A binder for this site on the flavin reductase RutF from Coriobacteriales has to cover a largely nonpolar stretch of helix and a nearby tryptophan, while accommodating the charged side chains around them. Every structure here was modelled, and every gain, loss or tie in binding is a computational estimate rather than a measurement.

Target sequence: MAFHEVDAHELTLRPFDAFDRGWALLAAGDDAASNCMTISWGGLGTLWNKPVATAYVRQSRYTKQFLDGSDTFSVNLFDGTERPALGVLGKVSGRDGDKLAKTDLTQSLVDGTPVIDQARVILVCRKAYVGPLAPEGICDPEVEPRNYSGADAGNYHTMYVGYVEHVLVAD

Starting minibinder, 77 residues: SYEEFLRLMVEDFVQSPEDLALLEELFAELEALEASGEASKAEIRELEDKIKRTINEAMERQEANGVRYNPENFGDQ

Folding the sequences together gives this model.
Amino acid sequence: MAFHEVDAHELTLRPFDAFDRGWALLAAGDDAASNCMTISWGGLGTLWNKPVATAYVRQSRYTKQFLDGSDTFSVNLFDGTERPALGVLGKVSGRDGDKLAKTDLTQSLVDGTPVIDQARVILVCRKAYVGPLAPEGICDPEVEPRNYSGADAGNYHTMYVGYVEHVLVAD
Amino acid sequence: SYEEFLRLMVEDFVQSPEDLALLEELFAELEALEASGEASKAEIRELEDKIKRTINEAMERQEANGVRYNPENFGDQ
């Protein structure tokens, strides 16, 4: 796909809609090994005087090893155009092979970072902070029973904050 | 196969009987087109794209009627 780069301060989108309703693919790794996962939690903002993107990944996710082993990751936003596909991809583990191989989605590299060619907006991010959503920091009593119980007991998310180094917008 | 991927999308996300009936017709068309042995890859892709759009539209209608999806609880990775 053809993209043009914009300054992060020129990007316009509705961030709650972009994540919660449009969903995204979070991708990490390199040309030898990579993986992606569907996310609907995330954010855009400013931290340490730079534009940042935030992603959240359960400690059990296969993609986590790629995030932890890489200096960078990408957030690939679709403006809601790929939700059935992202829904199926969210139920498939990259442990079982290339999860994109049976789809119409394809991957490229931008400065060595995996990106998804069918995205409408791509954020190429450099990791700036990695930290757990520790249970001690959870103030809302509804969070634990809704997200971290039963089969997911103890399976907390890790927060990944990355400096946005490239903003690519689909032509 | 890509058809299997499309069928997973329907299985997971399409609930409306009207949309399911439409999609069954489209899958039957796709199967017939492939079985003919005379269809171009472009014709097959056009029908696959129509199926994908129909699935996406069905999902949008269901959300407008109050269905909510949470991909953070979907997959194992």

In the starting model, the binder's helices 1 and 3 lay against the target helix carrying P84, A85, G87 and V88. The binder's C-terminal loop ran past target W23 toward S40, W41, R58 and R61.

The first step was N56→Y in binder helix 3, where the asparagine rested on target P84. The binder with this mutation was predicted to be a much weaker hit than the starting design, which remained the current lead. No reliable bound arrangement emerged, so the new contacts are unknown, though a tyrosine ring may be too large for this spot.

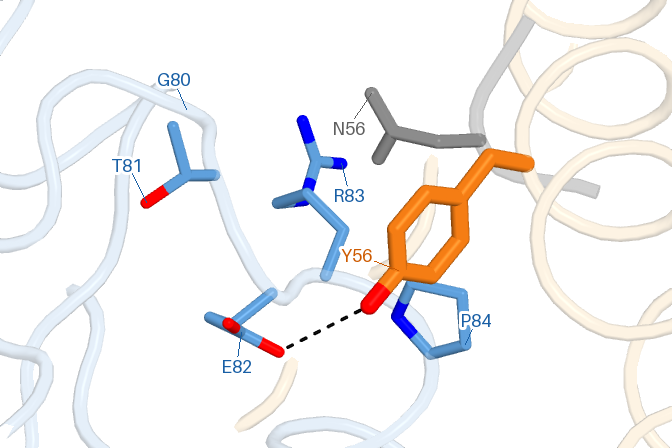
N56→Y near target E82, R83 and P84, with the old side chain in gray, the new one in orange and target residues in blue. Here and below, any dashes link polar atoms that lie close in one sampled model; some don't hold up in repeat predictions, and the text doesn't count them.

Next came F5→S + D12→M in helix 1. The phenylalanine had lain against target A85, V88 and T103, while the aspartate only grazed V88 and K91. This variant was a far stronger binder in the model and became the current lead. S5 hydrogen-bonded to the backbone of target K102, M12 settled on G87 and K91, and binder F13 gained contact with target W23. Less bulk at position 5 and a nonpolar chain at 12 may both have helped, but this step could not separate them.

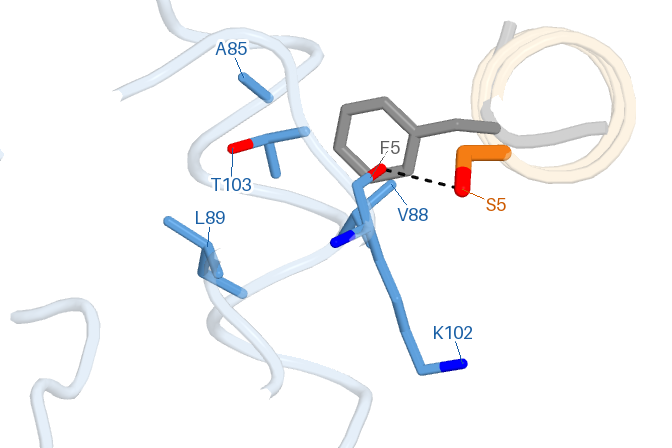
F5→S with target A85, V88, K102 and T103.

K52→H, in helix 3, replaced a lysine that formed salt bridges with target E82 and D104. It appeared inconsequential for predicted binding and was not kept. The histidine touched target E82, P84 and A85 and hydrogen-bonded to the A85 backbone. Either these contacts made up for the salt bridges, or the bridges had been worth little, as is common for exposed ion pairs.

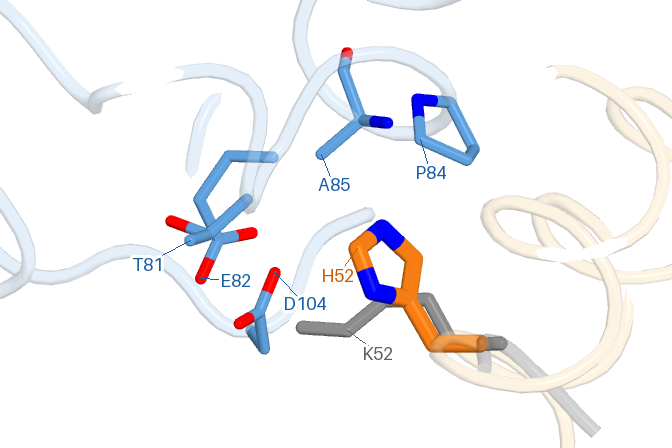
K52→H with target E82, P84, A85 and D104.

In the binder's loop, F74→Q removed a ring that covered target W23, G87 and G90. The resulting binder was computed to be a comparable hit, so the current lead stood. The glutamine leaned on target K91 instead, and helix 1 traded several contacts. These shifts do not clearly explain why losing the ring cost so little.

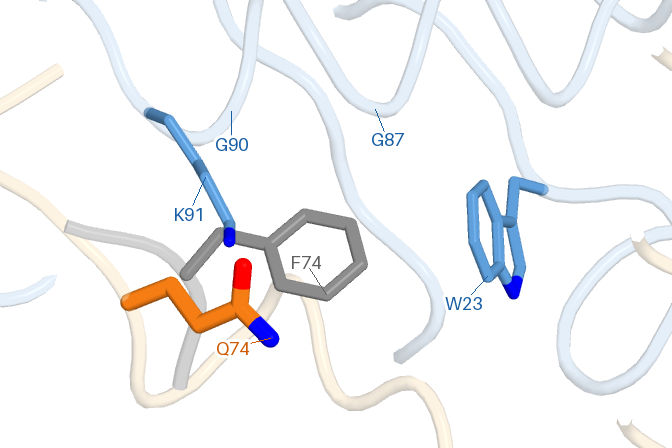
F74→Q with target W23, G87, G90 and K91.

S5→N changed the serine bonded to the backbone of target K102. This variant was predicted to be a weaker binder than the current lead. The asparagine hydrogen-bonded to the backbone of target A101, K102 and T103, yet binder Y2, L8 and M12 lost their contacts with target T103, V88 and G87, respectively. The larger side chain probably displaced helix 1, so added hydrogen bonds came at the expense of packing.

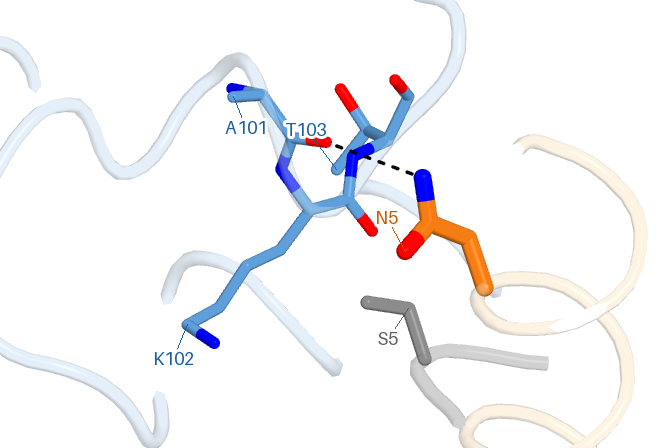
S5→N with target A101, K102 and T103.

The following step, M12→F, altered the methionine lying on target G87 and K91. It appeared detrimental to modelled binding. The ring touched target V88 and K91 but not G87, and the neighboring binder F13 came away from target W23 and P84. Glycine leaves a shallow patch on a helix, which a flexible methionine may follow better than a rigid ring.

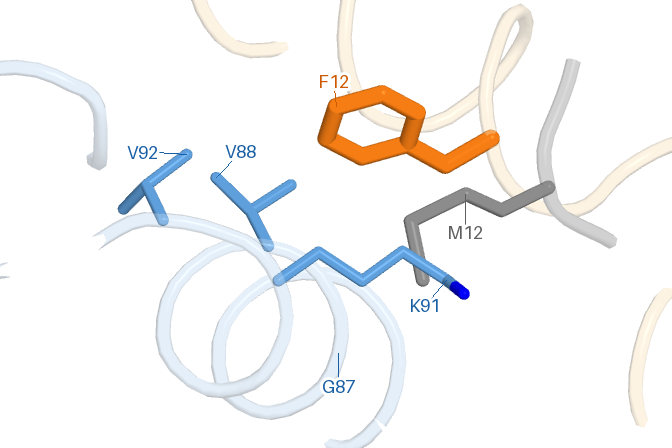
M12→F with target G87, V88 and K91.

M9→W enlarged a helix 1 residue that sat on target P84, A85 and V88. The binder carrying it was predicted to be a much weaker hit than the current lead. Tryptophan kept those partners and added target T103, but binder M12 left target G87 and binder F13 left target W23. The indole plausibly acted as a wedge, showing how a residue can touch more of the target while its helix fits less well.

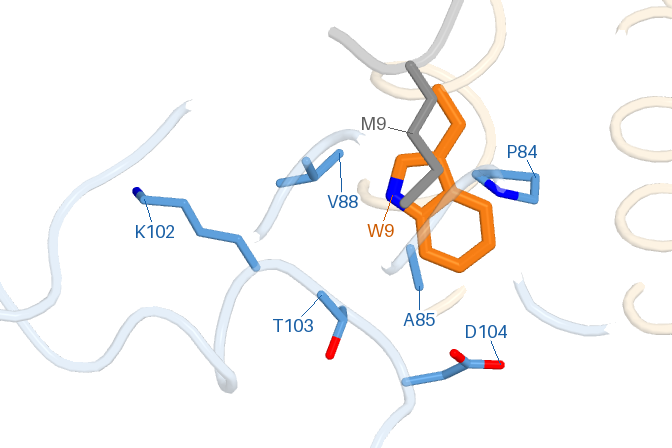
M9→W with target P84, A85, V88 and T103.

With K52→V, the lysine paired with target E82 and D104 was exchanged again. This variant was a stronger binder by prediction and became the current lead. Valine simply rested on target P84, with no other contact changes. Since histidine had also given up the salt bridges without penalty, they seem dispensable, and a compact nonpolar group probably suited the proline ring better than either polar residue.

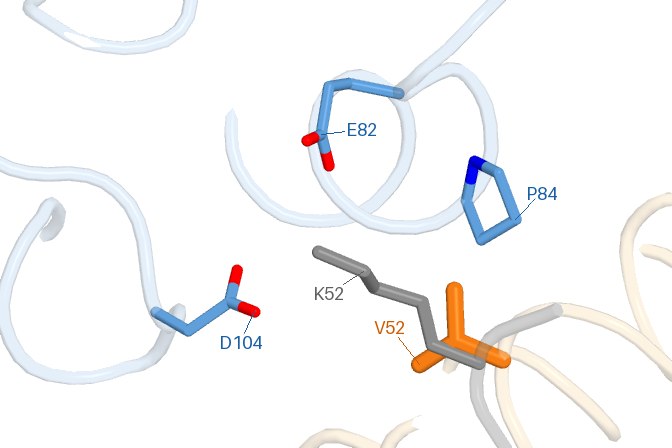
K52→V with target E82, P84 and D104.

S5→F put the original phenylalanine in place of the serine bonded to the target K102 backbone, with M12 retained. It appeared strongly detrimental to predicted binding. The ring contacted target A85, V88, K102 and T103, but binder V52 lost target P84, and binder E72 lost its links to target R61 and H157. This isolated the serine as valuable in its own right. Serine, asparagine and phenylalanine fared progressively worse, suggesting that position 5 had little room.

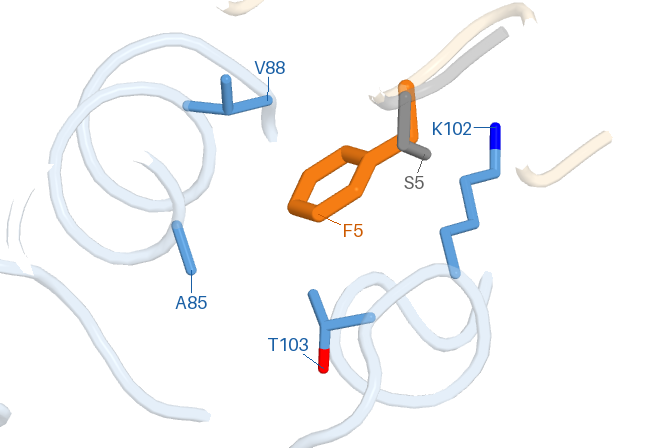
S5→F with target A85, V88, K102 and T103.

M12→F + R68→T changed both the methionine on target G87 and K91 and a loop arginine that formed a salt bridge with target D20. The double mutant was computed to be a much weaker hit than the current lead. F12 touched only target K91, T68 found no lasting partner, and binder F13 again lost target W23 and P84. M12→F had already been unfavorable alone, and the missing salt bridge may have added to the cost.

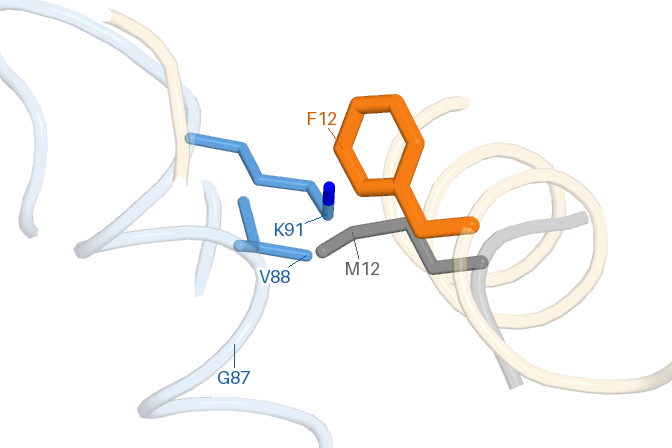
M12→F with target G87, V88 and K91.

Back in helix 3, M59→F replaced a methionine lying across target R83 and P84. The variant was predicted to be a far weaker binder than the current lead. The ring kept both partners and reached target W23, while binder F13 lost W23 and binder V52 lost target P84. The two phenylalanines may have competed for the same space beside the tryptophan.

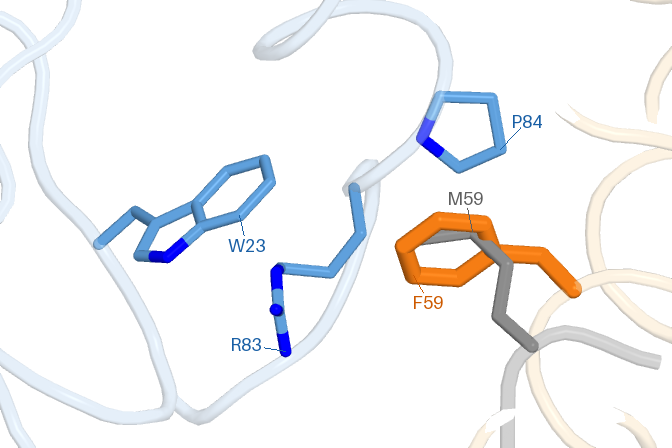
M59→F with target W23, R83 and P84.

I55→R exchanged another helix 3 residue in contact with target P84. It appeared highly detrimental to computed binding, and the complex could not be modelled with confidence. A long, charged side chain would be expected to fit poorly against the proline, and it might also have disturbed the binder's own helix packing.

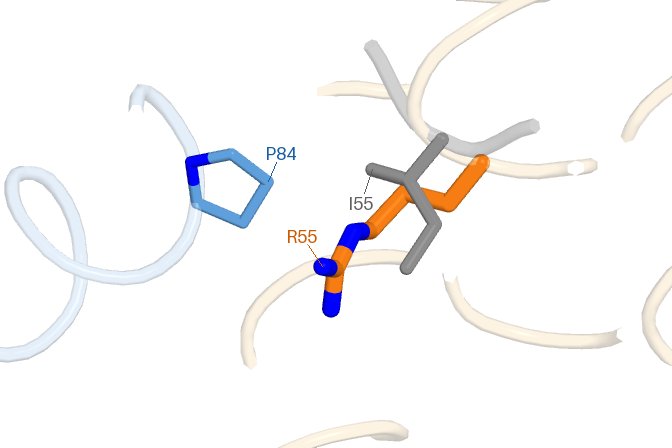
I55→R with target P84.

M12→Y again substituted the methionine on target G87 and K91. The binder with tyrosine was predicted to be a much weaker hit than the current lead. Like phenylalanine, it touched target V88 and K91 and missed G87, while binder L8 lost target V88 and binder F13 lost target W23. The repeated pattern suggested that aromatic rings here push their neighbors out of place.

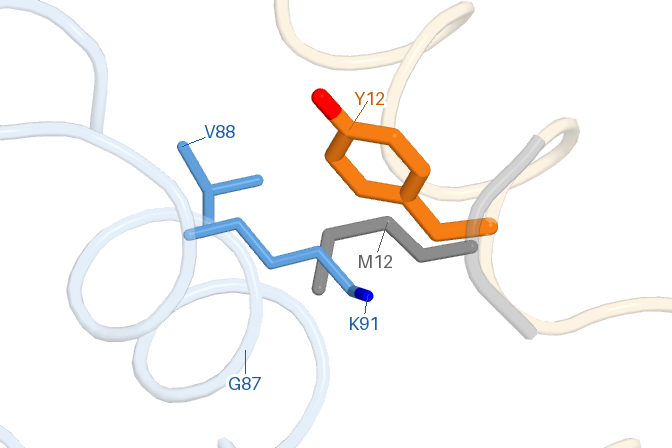
M12→Y with target G87, V88 and K91.

R68→N changed only the arginine paired with target D20. In the model, this variant was a weaker binder than the current lead. Asparagine made no persistent contact with the target, and the rest of the interface was unchanged, pointing to the lost D20 interaction as the likely cause.

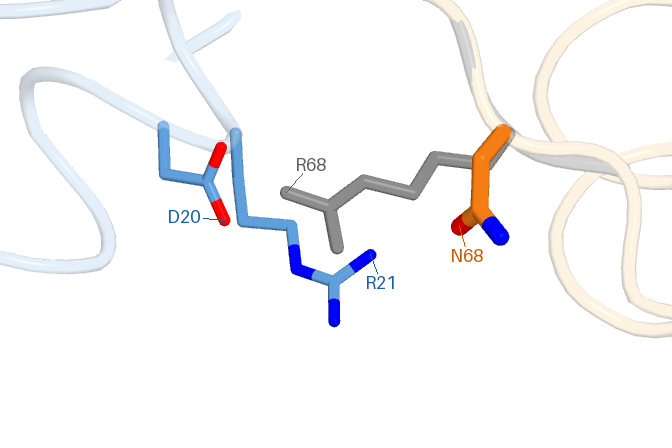
R68→N with target D20 and R21.

I55→V trimmed one carbon from the isoleucine against target P84. It appeared beneficial to predicted binding, and this design became the current lead. Valine still touched P84 and nothing else shifted, so the contacts do not account for the gain. A slightly closer fit is possible, and would agree with the poor showing of the much larger arginine.

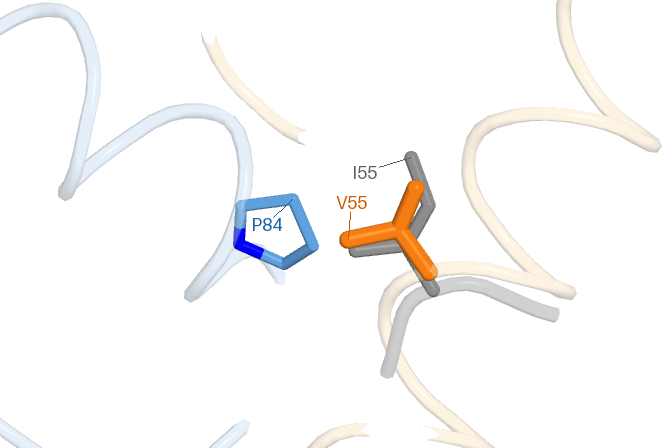
I55→V with target P84.

R68→H + P71→L altered the loop at the arginine bridging to target D20 and at a proline nestled against target W23, T38 and S40. The binder with both was predicted to be a much weaker hit than the current lead. H68 had no stable partner, while L71 kept the proline's contacts and added target I39. Binder E72 and F74 lost their backbone hydrogen bonds to target R61 and K91, respectively. Proline may have held the loop in shape, although this pair alone could not assign the cause.

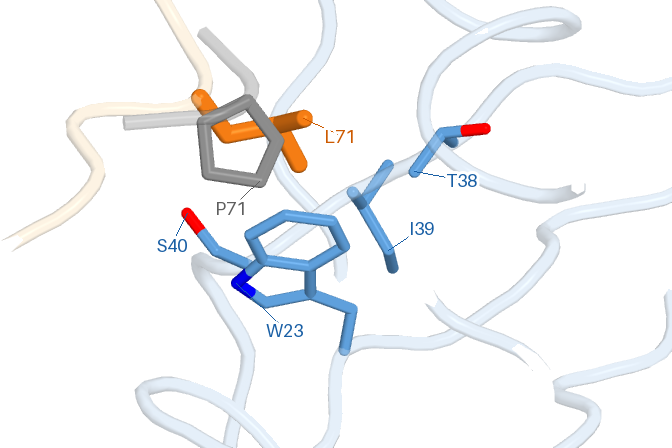
P71→L with target W23, T38, I39 and S40.

E46→A + Y69→F combined a helix 3 position that had no regular target contact with a loop tyrosine resting on target W23. This variant was no different from the current lead in computed binding and was not adopted. A46 remained out of contact and F69 stayed on W23, suggesting that the tyrosine hydroxyl was unnecessary. Binder M59 gained target W23, while binder E72 and Q77 lost some contacts.

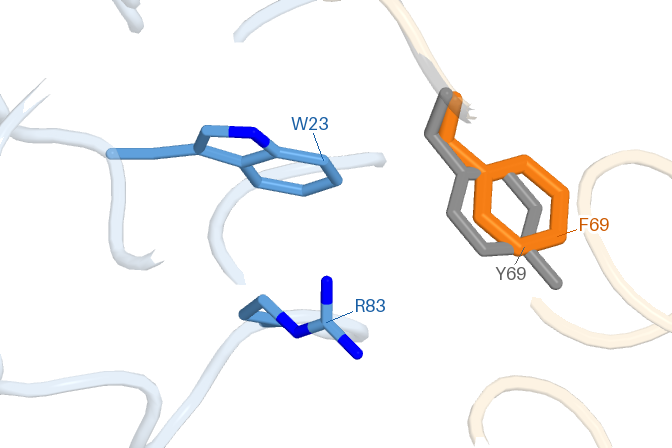
Y69→F with target W23 and R83.

R68→H was then made alone, again replacing the arginine paired with target D20. It appeared inconsequential for predicted binding, leaving the current lead in place. This time the histidine lay against D20 and hydrogen-bonded to it, so a polar contact could apparently stand in for the salt bridge. The earlier loss with R68→H + P71→L therefore probably arose from the leucine, alone or in combination.

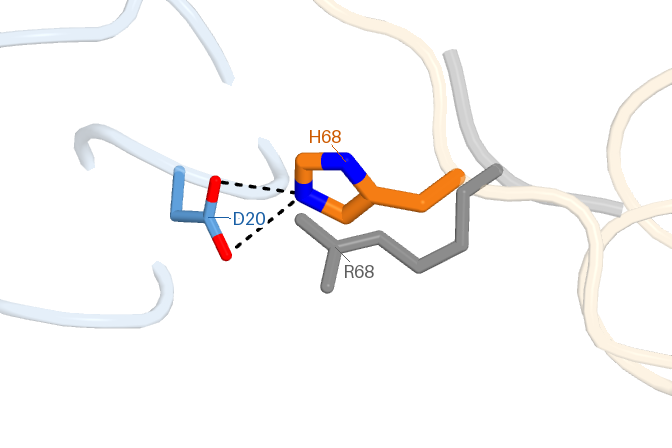
R68→H with target D20.

The best design overall carried F5→S + D12→M + K52→V + I55→V. It was predicted to bind far better than the starting design, with a confidently modelled interface.

Final sequence: SYEESLRLMVEMFVQSPEDLALLEELFAELEALEASGEASKAEIRELEDKIVRTVNEAMERQEANGVRYNPENFGDQ

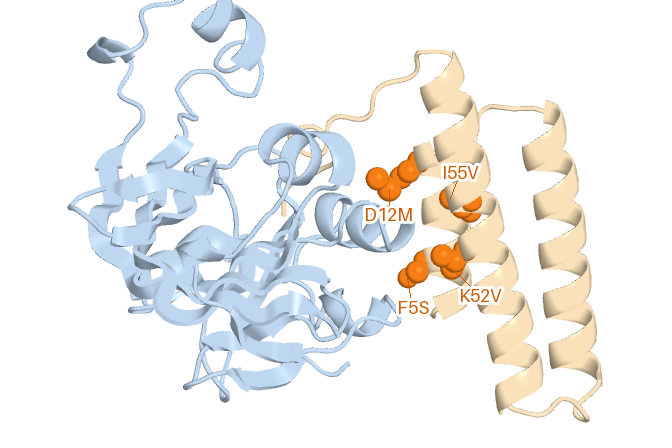
The final complex, with the target in pale blue, the binder in pale orange and side chains that differ from the start as orange spheres.

Against this target, the predictions favored a close fit from modestly sized side chains. On binder helix 1, that meant a small serine at 5 to meet the target K102 backbone, and flexible methionines at 9 and 12 along the target helix from P84 to K91. Binder F13 lay on target W23, a contact lost in many of the weaker designs. Around target P84, the models preferred valines at binder positions 52 and 55, with N56 and M59 retained.

In the binder's loop, they favored keeping P71, and a residue at 68 able to engage target D20, either arginine or histidine. Position 69 accepted either tyrosine or phenylalanine, and 74 tolerated glutamine. Binder E63 paired with target R83, and binder E72 with target R58 and R61, though neither position was varied. The predictions argued against aromatic rings at 5, 9, 12, 56 and 59, arginine at 55, and any added contact that pulls neighboring residues off the target.